# Reshaping a two-helix minibinder against an archaeal DUF47 protein

The target is a DUF47 family protein from Candidatus Bathyarchaeota archaeon, possibly just one domain of it: MILPSLPKMLQDATGGGYAEYFKKIGEILMNIGMIVEGLGSSQAKSISLLISKHNSLIGDIVKSIASVSIEEASRLVVLAGLFLNLKRAIEALDAISFLFEGGEEPVESQRKNVKEASEILLKAFGNLEAGRERELDEVLSKFKLLKMTLGGVDRIRSNTLAILIYKMAYNGYCAARVARGLV

The starting binder is a 64-residue minibinder: LSAKEKIEIAEDNYQQQLAFVQENFGEQRPELARILKSGVKELYEKDLKILEKEEAAEEAAANS

This is the structural model for those sequences.
Amino acid sequence: MILPSLPKMLQDATGGGYAEYFKKIGEILMNIGMIVEGLGSSQAKSISLLISKHNSLIGDIVKSIASVSIEEASRLVVLAGLFLNLKRAIEALDAISFLFEGGEEPVESQRKNVKEASEILLKAFGNLEAGRERELDEVLSKFKLLKMTLGGVDRIRSNTLAILIYKMAYNGYCAARVARGLV
Amino acid sequence: LSAKEKIEIAEDNYQQQLAFVQENFGEQRPELARILKSGVKELYEKDLKILEKEEAAEEAAANS
Repeated sequence: MILPSLPKMLQDATGGGYAEYFKKIGEILMNIGMIVEGLGSSQAKSISLLISKHNSLIGDIVKSIASVSIEEASRLVVLAGLFLNLKRAIEALDAISFLFEGGEEPVESQRKNVKEASEILLKAFGNLEAGRERELDEVLSKFKLLKMTLGGVDRIRSNTLAILIYKMAYNGYCAARVARGLV
Repeated sequence: LSAKEKIEIAEDNYQQQLAFVQENFGEQRPELARILKSGVKELYEKDLKILEKEEAAEEAAANS
């Protein structure tokens, strides 16, 4: 038995309105990229607006999930999980931004690692819309490399920034792994 | 990051997903909430097995 693709599942769950959800997700992902490039500056306003936009999107998705039959609910757990993964990644980015609110900019290696985490998210969620499951293997590979970079410094206890970068990237990895498994 | 930290992060994600389902569906659609929580648990258990396998392989490589 072949499970339906992620775009097909979203179409079934939303009655064909999934394009609007992915457009809103695309706007969120663009804002994530801009926030990452500006770490150490006045990014707090941008993150507050991003969180508000995402909470509104979550609310719309909850309404869609609540209206489906019980028989279809198991197919929608994937959708709920993916949007919660994005929520967790945004919360991690918010915490990362807070670490630099005192005007101290991240050093180049820190900025590079946050940027890699954001690229993992962008690829994971960008590829979900198009249904390009083969490109999700790149996401899995990028996460594996980022784990090695973050893990090579402290084997007993990681610092706060490394934990937050991992959390951000892990949620993109989870989304990609789930989506890859549907193929 | 240590294997323990990675597992703790996975468990936190799982608990957050359970809380989300309960908060949004638990009172108004309890049968839906039960089904969604069961699916979230299955995904978590699958994720945990993969994570534990990957961490064991990384520990073996580091010790070789």

The site is mostly helical. At one end the target offers nonpolar side chains, including Val62, Ile70, Val77 and Leu84. At the other, its Tyr166 and Tyr170 lie among the positively charged Lys147, Lys167 and Arg177. The binder spans both regions with two helices joined by a loop.

Every structure and outcome here comes from computer prediction, with nothing measured in an assay. Each trial is compared with the working design, the best one so far.

## The loop and the second helix

If the binder takes S2T+R29K+L32K+I35V in trial 1, it is predicted to bind less strongly. Its Arg29 hydrogen-bonds to the backbone of the target's Ala66 and Val68, and lysine keeps neither bond. Binder Leu32 and Ile35 both rest on the target's Ile70 and Ala73, whereas Lys32 only grazes them and Val35 falls away. Binder position 2 makes little contact either way. Losses around the loop probably explain the drop, though no single swap can be blamed.

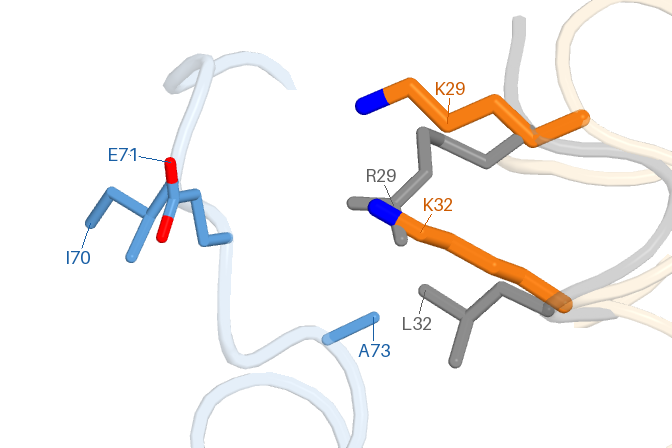
L32K and R29K near target Ile70, Glu71 and Ala73, with the old binder laid onto the new pose, old side chains gray, new ones orange and target residues blue. Only one of the repeated predictions is pictured each time, with dashes for its possible hydrogen bonds; the text goes by what most predictions agree on, which may be fewer bonds.

In trial 2, the Q16A+V40I+E54Q+E55L variant's predicted affinity probably sinks below the working design's. Binder Ala16 still touches the target's Arg88, and position 40 has little contact before or after. The clearest change is that binder Glu54 and Glu55 give up their salt bridges to the target's Lys147. Neutral replacements cannot balance that charge, a plausible cause of the decline.

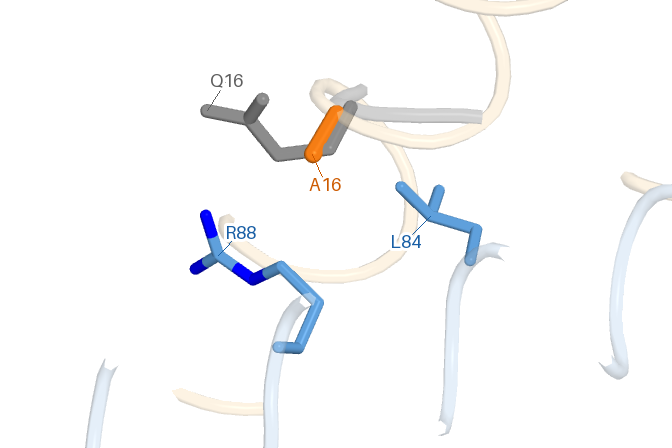
Q16A beside target Leu84 and Arg88.

With L43A in place in trial 3, modelled binding is about the same. The binder's Leu43 only brushes the target's Val77, so shortening it seems to sacrifice little. Ties are not carried forward, and leucine stays.

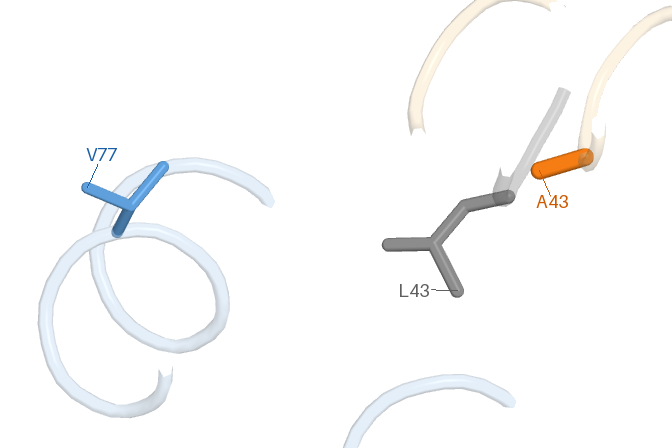
L43A near target Val77.

As a result of R29D, in trial 4, predicted affinity decreases sharply. The variant cannot be placed on the target with confidence, so its contacts are unknown. Arginine's long side chain donates hydrogen bonds to the backbone at target Ala66 and Val68. Aspartate is short, negative and ill suited to facing backbone oxygens, so it probably removes an anchor.

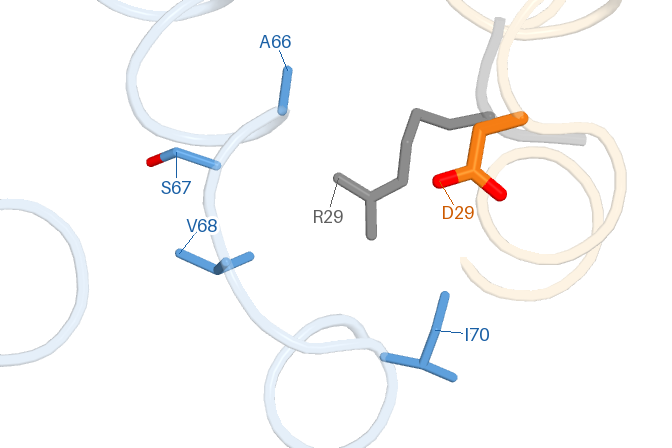
R29D near target Ala66, Ser67, Val68 and Ile70, with the variant laid onto the earlier design's pose.

In the presence of I35L, in trial 5, computed binding appears unaffected. The binder's Leu35 does not keep isoleucine's contact with the target's Ile70 and Ala73. That contact looks dispensable, which makes position 35 a less likely culprit in trial 1.

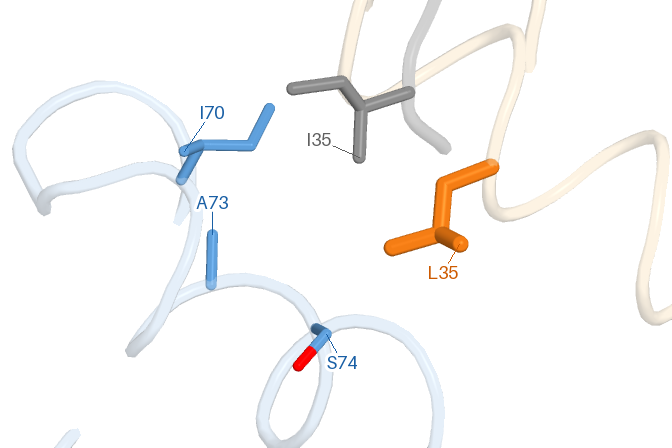
I35L beside target Ile70, Ala73 and Ser74.

## Along the first helix

Versus the working design, trial 6's Q22E variant is probably an equally good binder in the prediction. Neither glutamine nor glutamate at binder position 22 holds a contact with the target, so the added charge has no evident partner.

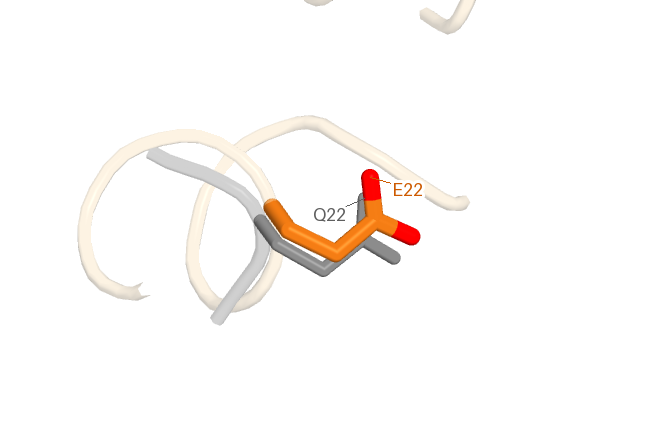
Q22E, with no target residue close enough to be drawn.

If the binder takes K6R in trial 7, it is expected to bind more strongly. Its Lys6 lies against the target's Tyr166, close to the like charge of target Lys147. Arg6 keeps both neighbors and now also packs against Lys147. Arginine spreads its charge over a broad, flat group, which may offer more packing surface and tolerate a nearby positive charge better. Binder Asn13 and Asp47 also settle against the target's Tyr170, while Ile9 leaves it. K6R joins the working design.

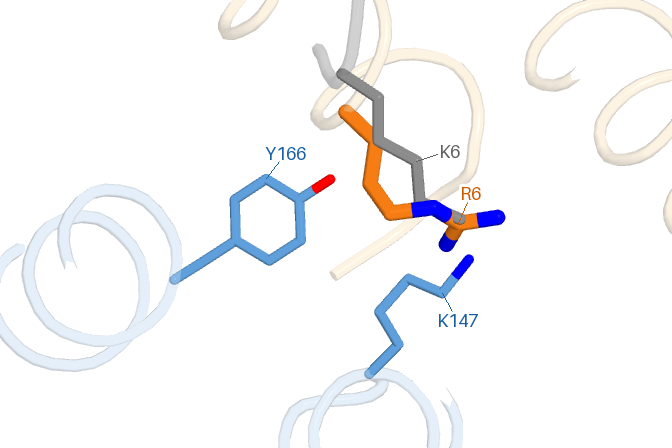
K6R beside target Lys147 and Tyr166.

In trial 8, the Q16A variant's predicted affinity probably stays level with the new working design's. Alanine loses a backbone hydrogen bond between binder position 16 and the target's Arg88 but still touches that residue, and binder Asn13 picks up a hydrogen bond to it. Although the background now includes Arg6, this suggests that the other swaps caused trial 2's decline.

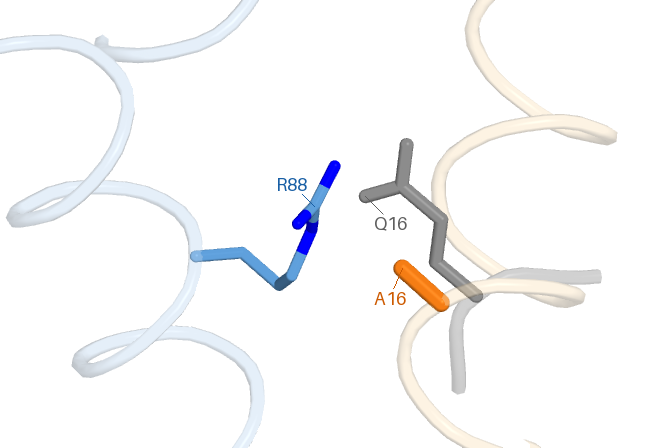
Q16A next to target Arg88.

With F20L in place in trial 9, modelled binding is about the same as for the working design. The binder's Phe20 touches the target's Val62, Leu84 and Lys87, while the smaller leucine keeps only Leu84. Small gains elsewhere, such as binder Lys46 bonding to the backbone of target Val183, may compensate.

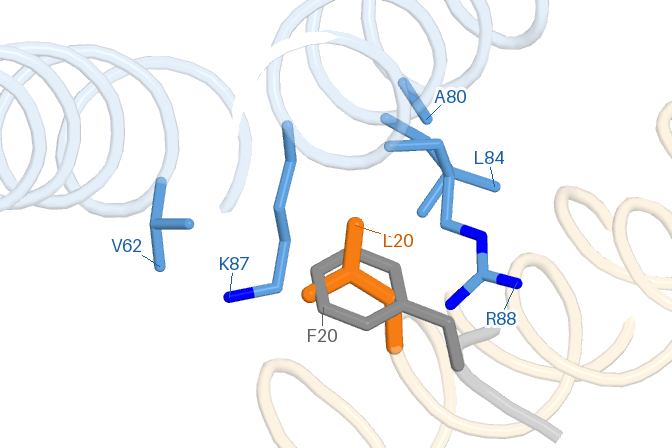
F20L among target Val62, Ala80, Leu84, Lys87 and Arg88.

As a result of F20W, in trial 10, predicted affinity holds. The binder's larger Trp20 keeps target Val62 and Leu84 and trades Lys87 for Ile58. This spot seems to accept hydrophobic side chains of several sizes without rewarding extra bulk, and Phe20 remains.

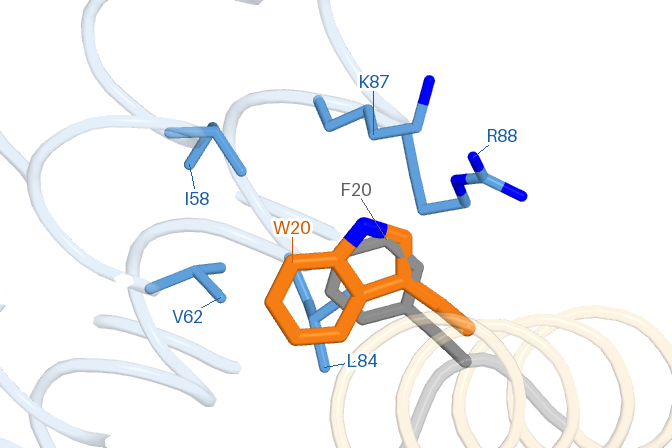
F20W among target Ile58, Val62, Leu84, Lys87 and Arg88.

## Around the target's Tyr170 and Arg177

In the presence of A10L, in trial 11, computed binding appears greatly diminished. The binder's Ala10 sits against the target's Tyr170, and leucine touches the same ring. Nearby, however, binder Leu1 loses its packing on target Leu150 and Ser158, and binder Glu5 loses its bond to the Ser158 backbone. The likely reading is that alanine lets the helix lie close, while leucine wedges it out of place.

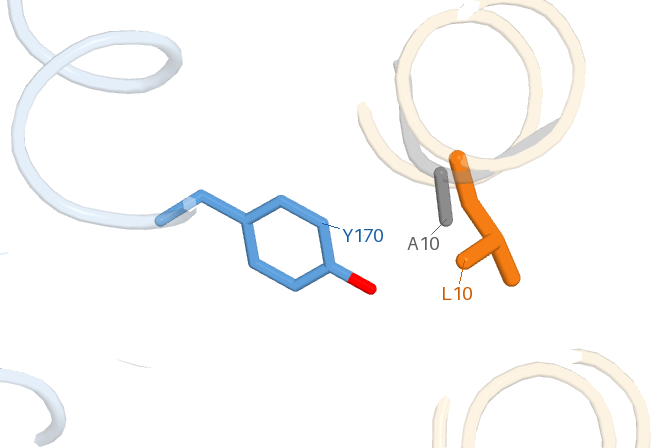
A10L against target Tyr170.

Versus the working design, trial 12's E8N+I9Q+I35L+D47N variant is probably a much weaker binder in the prediction. It adopts a different pose. Binder Ile9 had packed on the target's Tyr166 and Lys167, whereas Gln9 lands on Arg177. Binder Asp47 had hydrogen-bonded to target Tyr170 and Tyr173 and formed a salt bridge with Arg177, and the neutral Asn47 keeps none of this. Binder position 8 makes no lasting contact, and I35L alone was tolerated earlier, so suspicion falls on positions 9 and 47 without separating them.

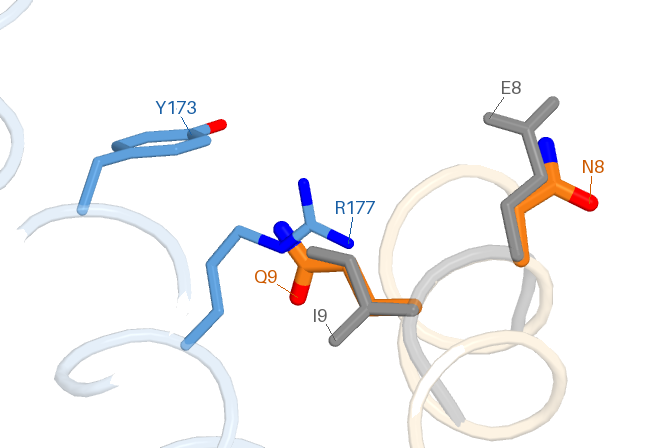
I9Q and E8N near target Tyr173 and Arg177, with the old binder laid onto the new pose.

If the binder takes N13T in trial 13, it is predicted to bind less strongly. Threonine still lies against the target's Tyr170 but loses asparagine's hydrogen bond to target Asn171. Its hydroxyl sits closer to the backbone than asparagine's amide does, and probably cannot reach.

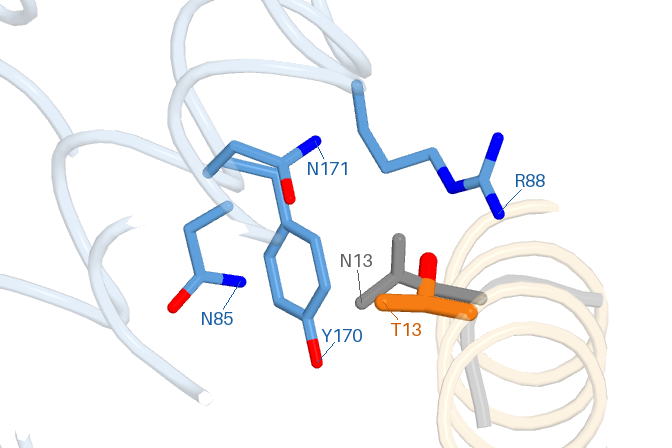
N13T among target Asn85, Arg88, Tyr170 and Asn171.

## The N-terminus and contacts along both helices

In trial 14, the E5D+E31D+L32Q+K46V variant's computed affinity probably sinks below the working design's. Both aspartates keep their charge but lose reach. Binder Asp5 drops glutamate's contacts with the target's Arg157 and Ser158, including the hydrogen bonds to Ser158, and binder Asp31 no longer meets target Ile70. The binder's Gln32 still touches Ile70, though with a polar side chain, and its Val46 gains packing on target Val183. Shortening the acids may be the cost, but these swaps are not tested separately.

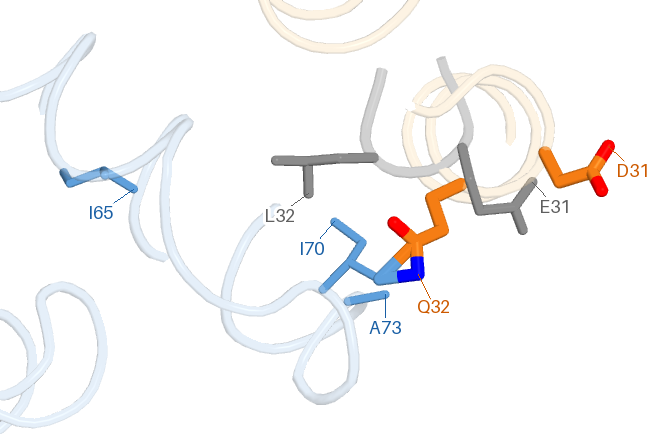
L32Q and E31D near target Ile65, Ile70 and Ala73.

With D47Y in place in trial 15, modelled binding is far weaker. The binder's Tyr47 abandons aspartate's bonds to target Tyr170, Tyr173 and Arg177 and lies against Gly181 and Leu182 instead. The pose shifts, pulling binder Leu1 off target Leu150 and bringing binder Arg6 near the like charge of Arg177. Together with trial 12, this suggests that a compact, negative side chain here helps hold the binder in register.

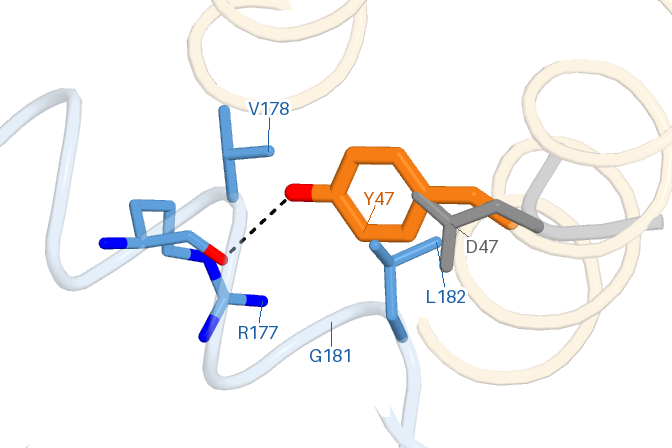
D47Y near target Arg177, Val178, Gly181 and Leu182, with the old binder laid onto the new pose.

As a result of L1M+D12E+Q17Y+F25A, in trial 16, predicted affinity increases. Binder Met1 keeps leucine's backbone bond to target Leu150 and its packing on Ala162 and Tyr166. It gives up packing on Leu150 and Ser158, but reaches Ile163 and adds a backbone bond with Asn159. Binder Glu5 also switches from Ser158 to Asn159.

Further along, binder Gln17 had touched target Leu84, whereas Tyr17 covers Gly81 and Asn85 and hydrogen-bonds to Asn85. A flat ring plausibly suits the open surface over a glycine. Binder Glu12 only skims target Lys167, and Ala25 loses phenylalanine's packing on target Val62, Ile65 and Ala66. No swap can be credited alone, and all four are carried forward.

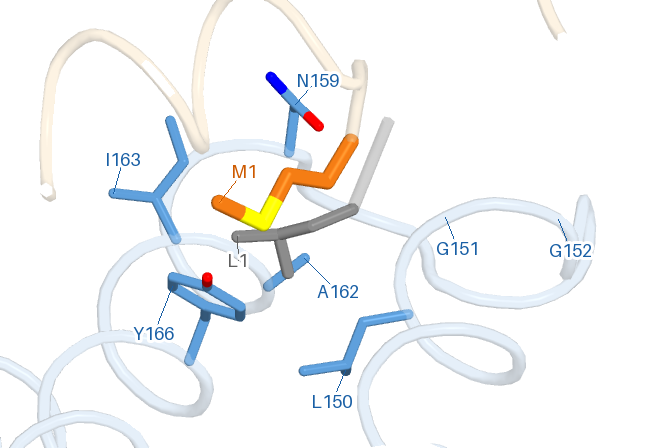
L1M among target Leu150, Gly151, Asn159, Ala162, Ile163 and Tyr166.

## The whole interface

The best design overall carries L1M+K6R+D12E+Q17Y+F25A. It is predicted to bind far better than the starting binder, with a confidently modelled interface.

Its sequence is: MSAKERIEIAEENYQQYLAFVQENAGEQRPELARILKSGVKELYEKDLKILEKEEAAEEAAANS

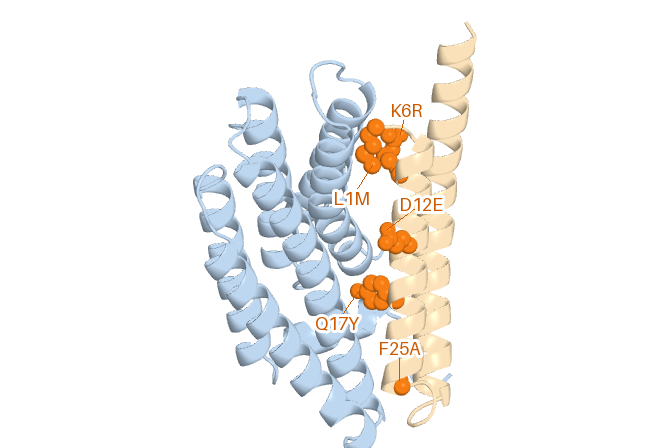
The final complex, with the target pale blue, the binder pale orange and side chains that differ from the start shown as orange spheres.

The predictions favor a binder with well-matched polar anchors. Its Arg29 bonds to the target's backbone at Ala66 and Val68, its Asn13 reaches target Asn171, and its Asp47 engages target Tyr170, Tyr173 and Arg177. Glutamates at binder positions 5 and 54, facing target Asn159 and Lys147, also look worth keeping, though that evidence comes from combined swaps.

Around the target's tyrosines, the predictions favor arginine over lysine at binder position 6, a small residue at 10 and, less certainly, a hydrophobic one at 9. Binder Met1 and Tyr17 belong to a favorable combination, with their individual contributions unknown. On the nonpolar patch, binder position 20 accepts leucine, phenylalanine or tryptophan, and position 32 is probably best left hydrophobic. Positions 16, 22, 35 and 43 tolerate the single swaps tried.

What the predictions disfavor is bulk at binder position 10, a shorter side chain such as threonine at 13, an acid at 29, and giving up the negative charge that faces the target's Arg177.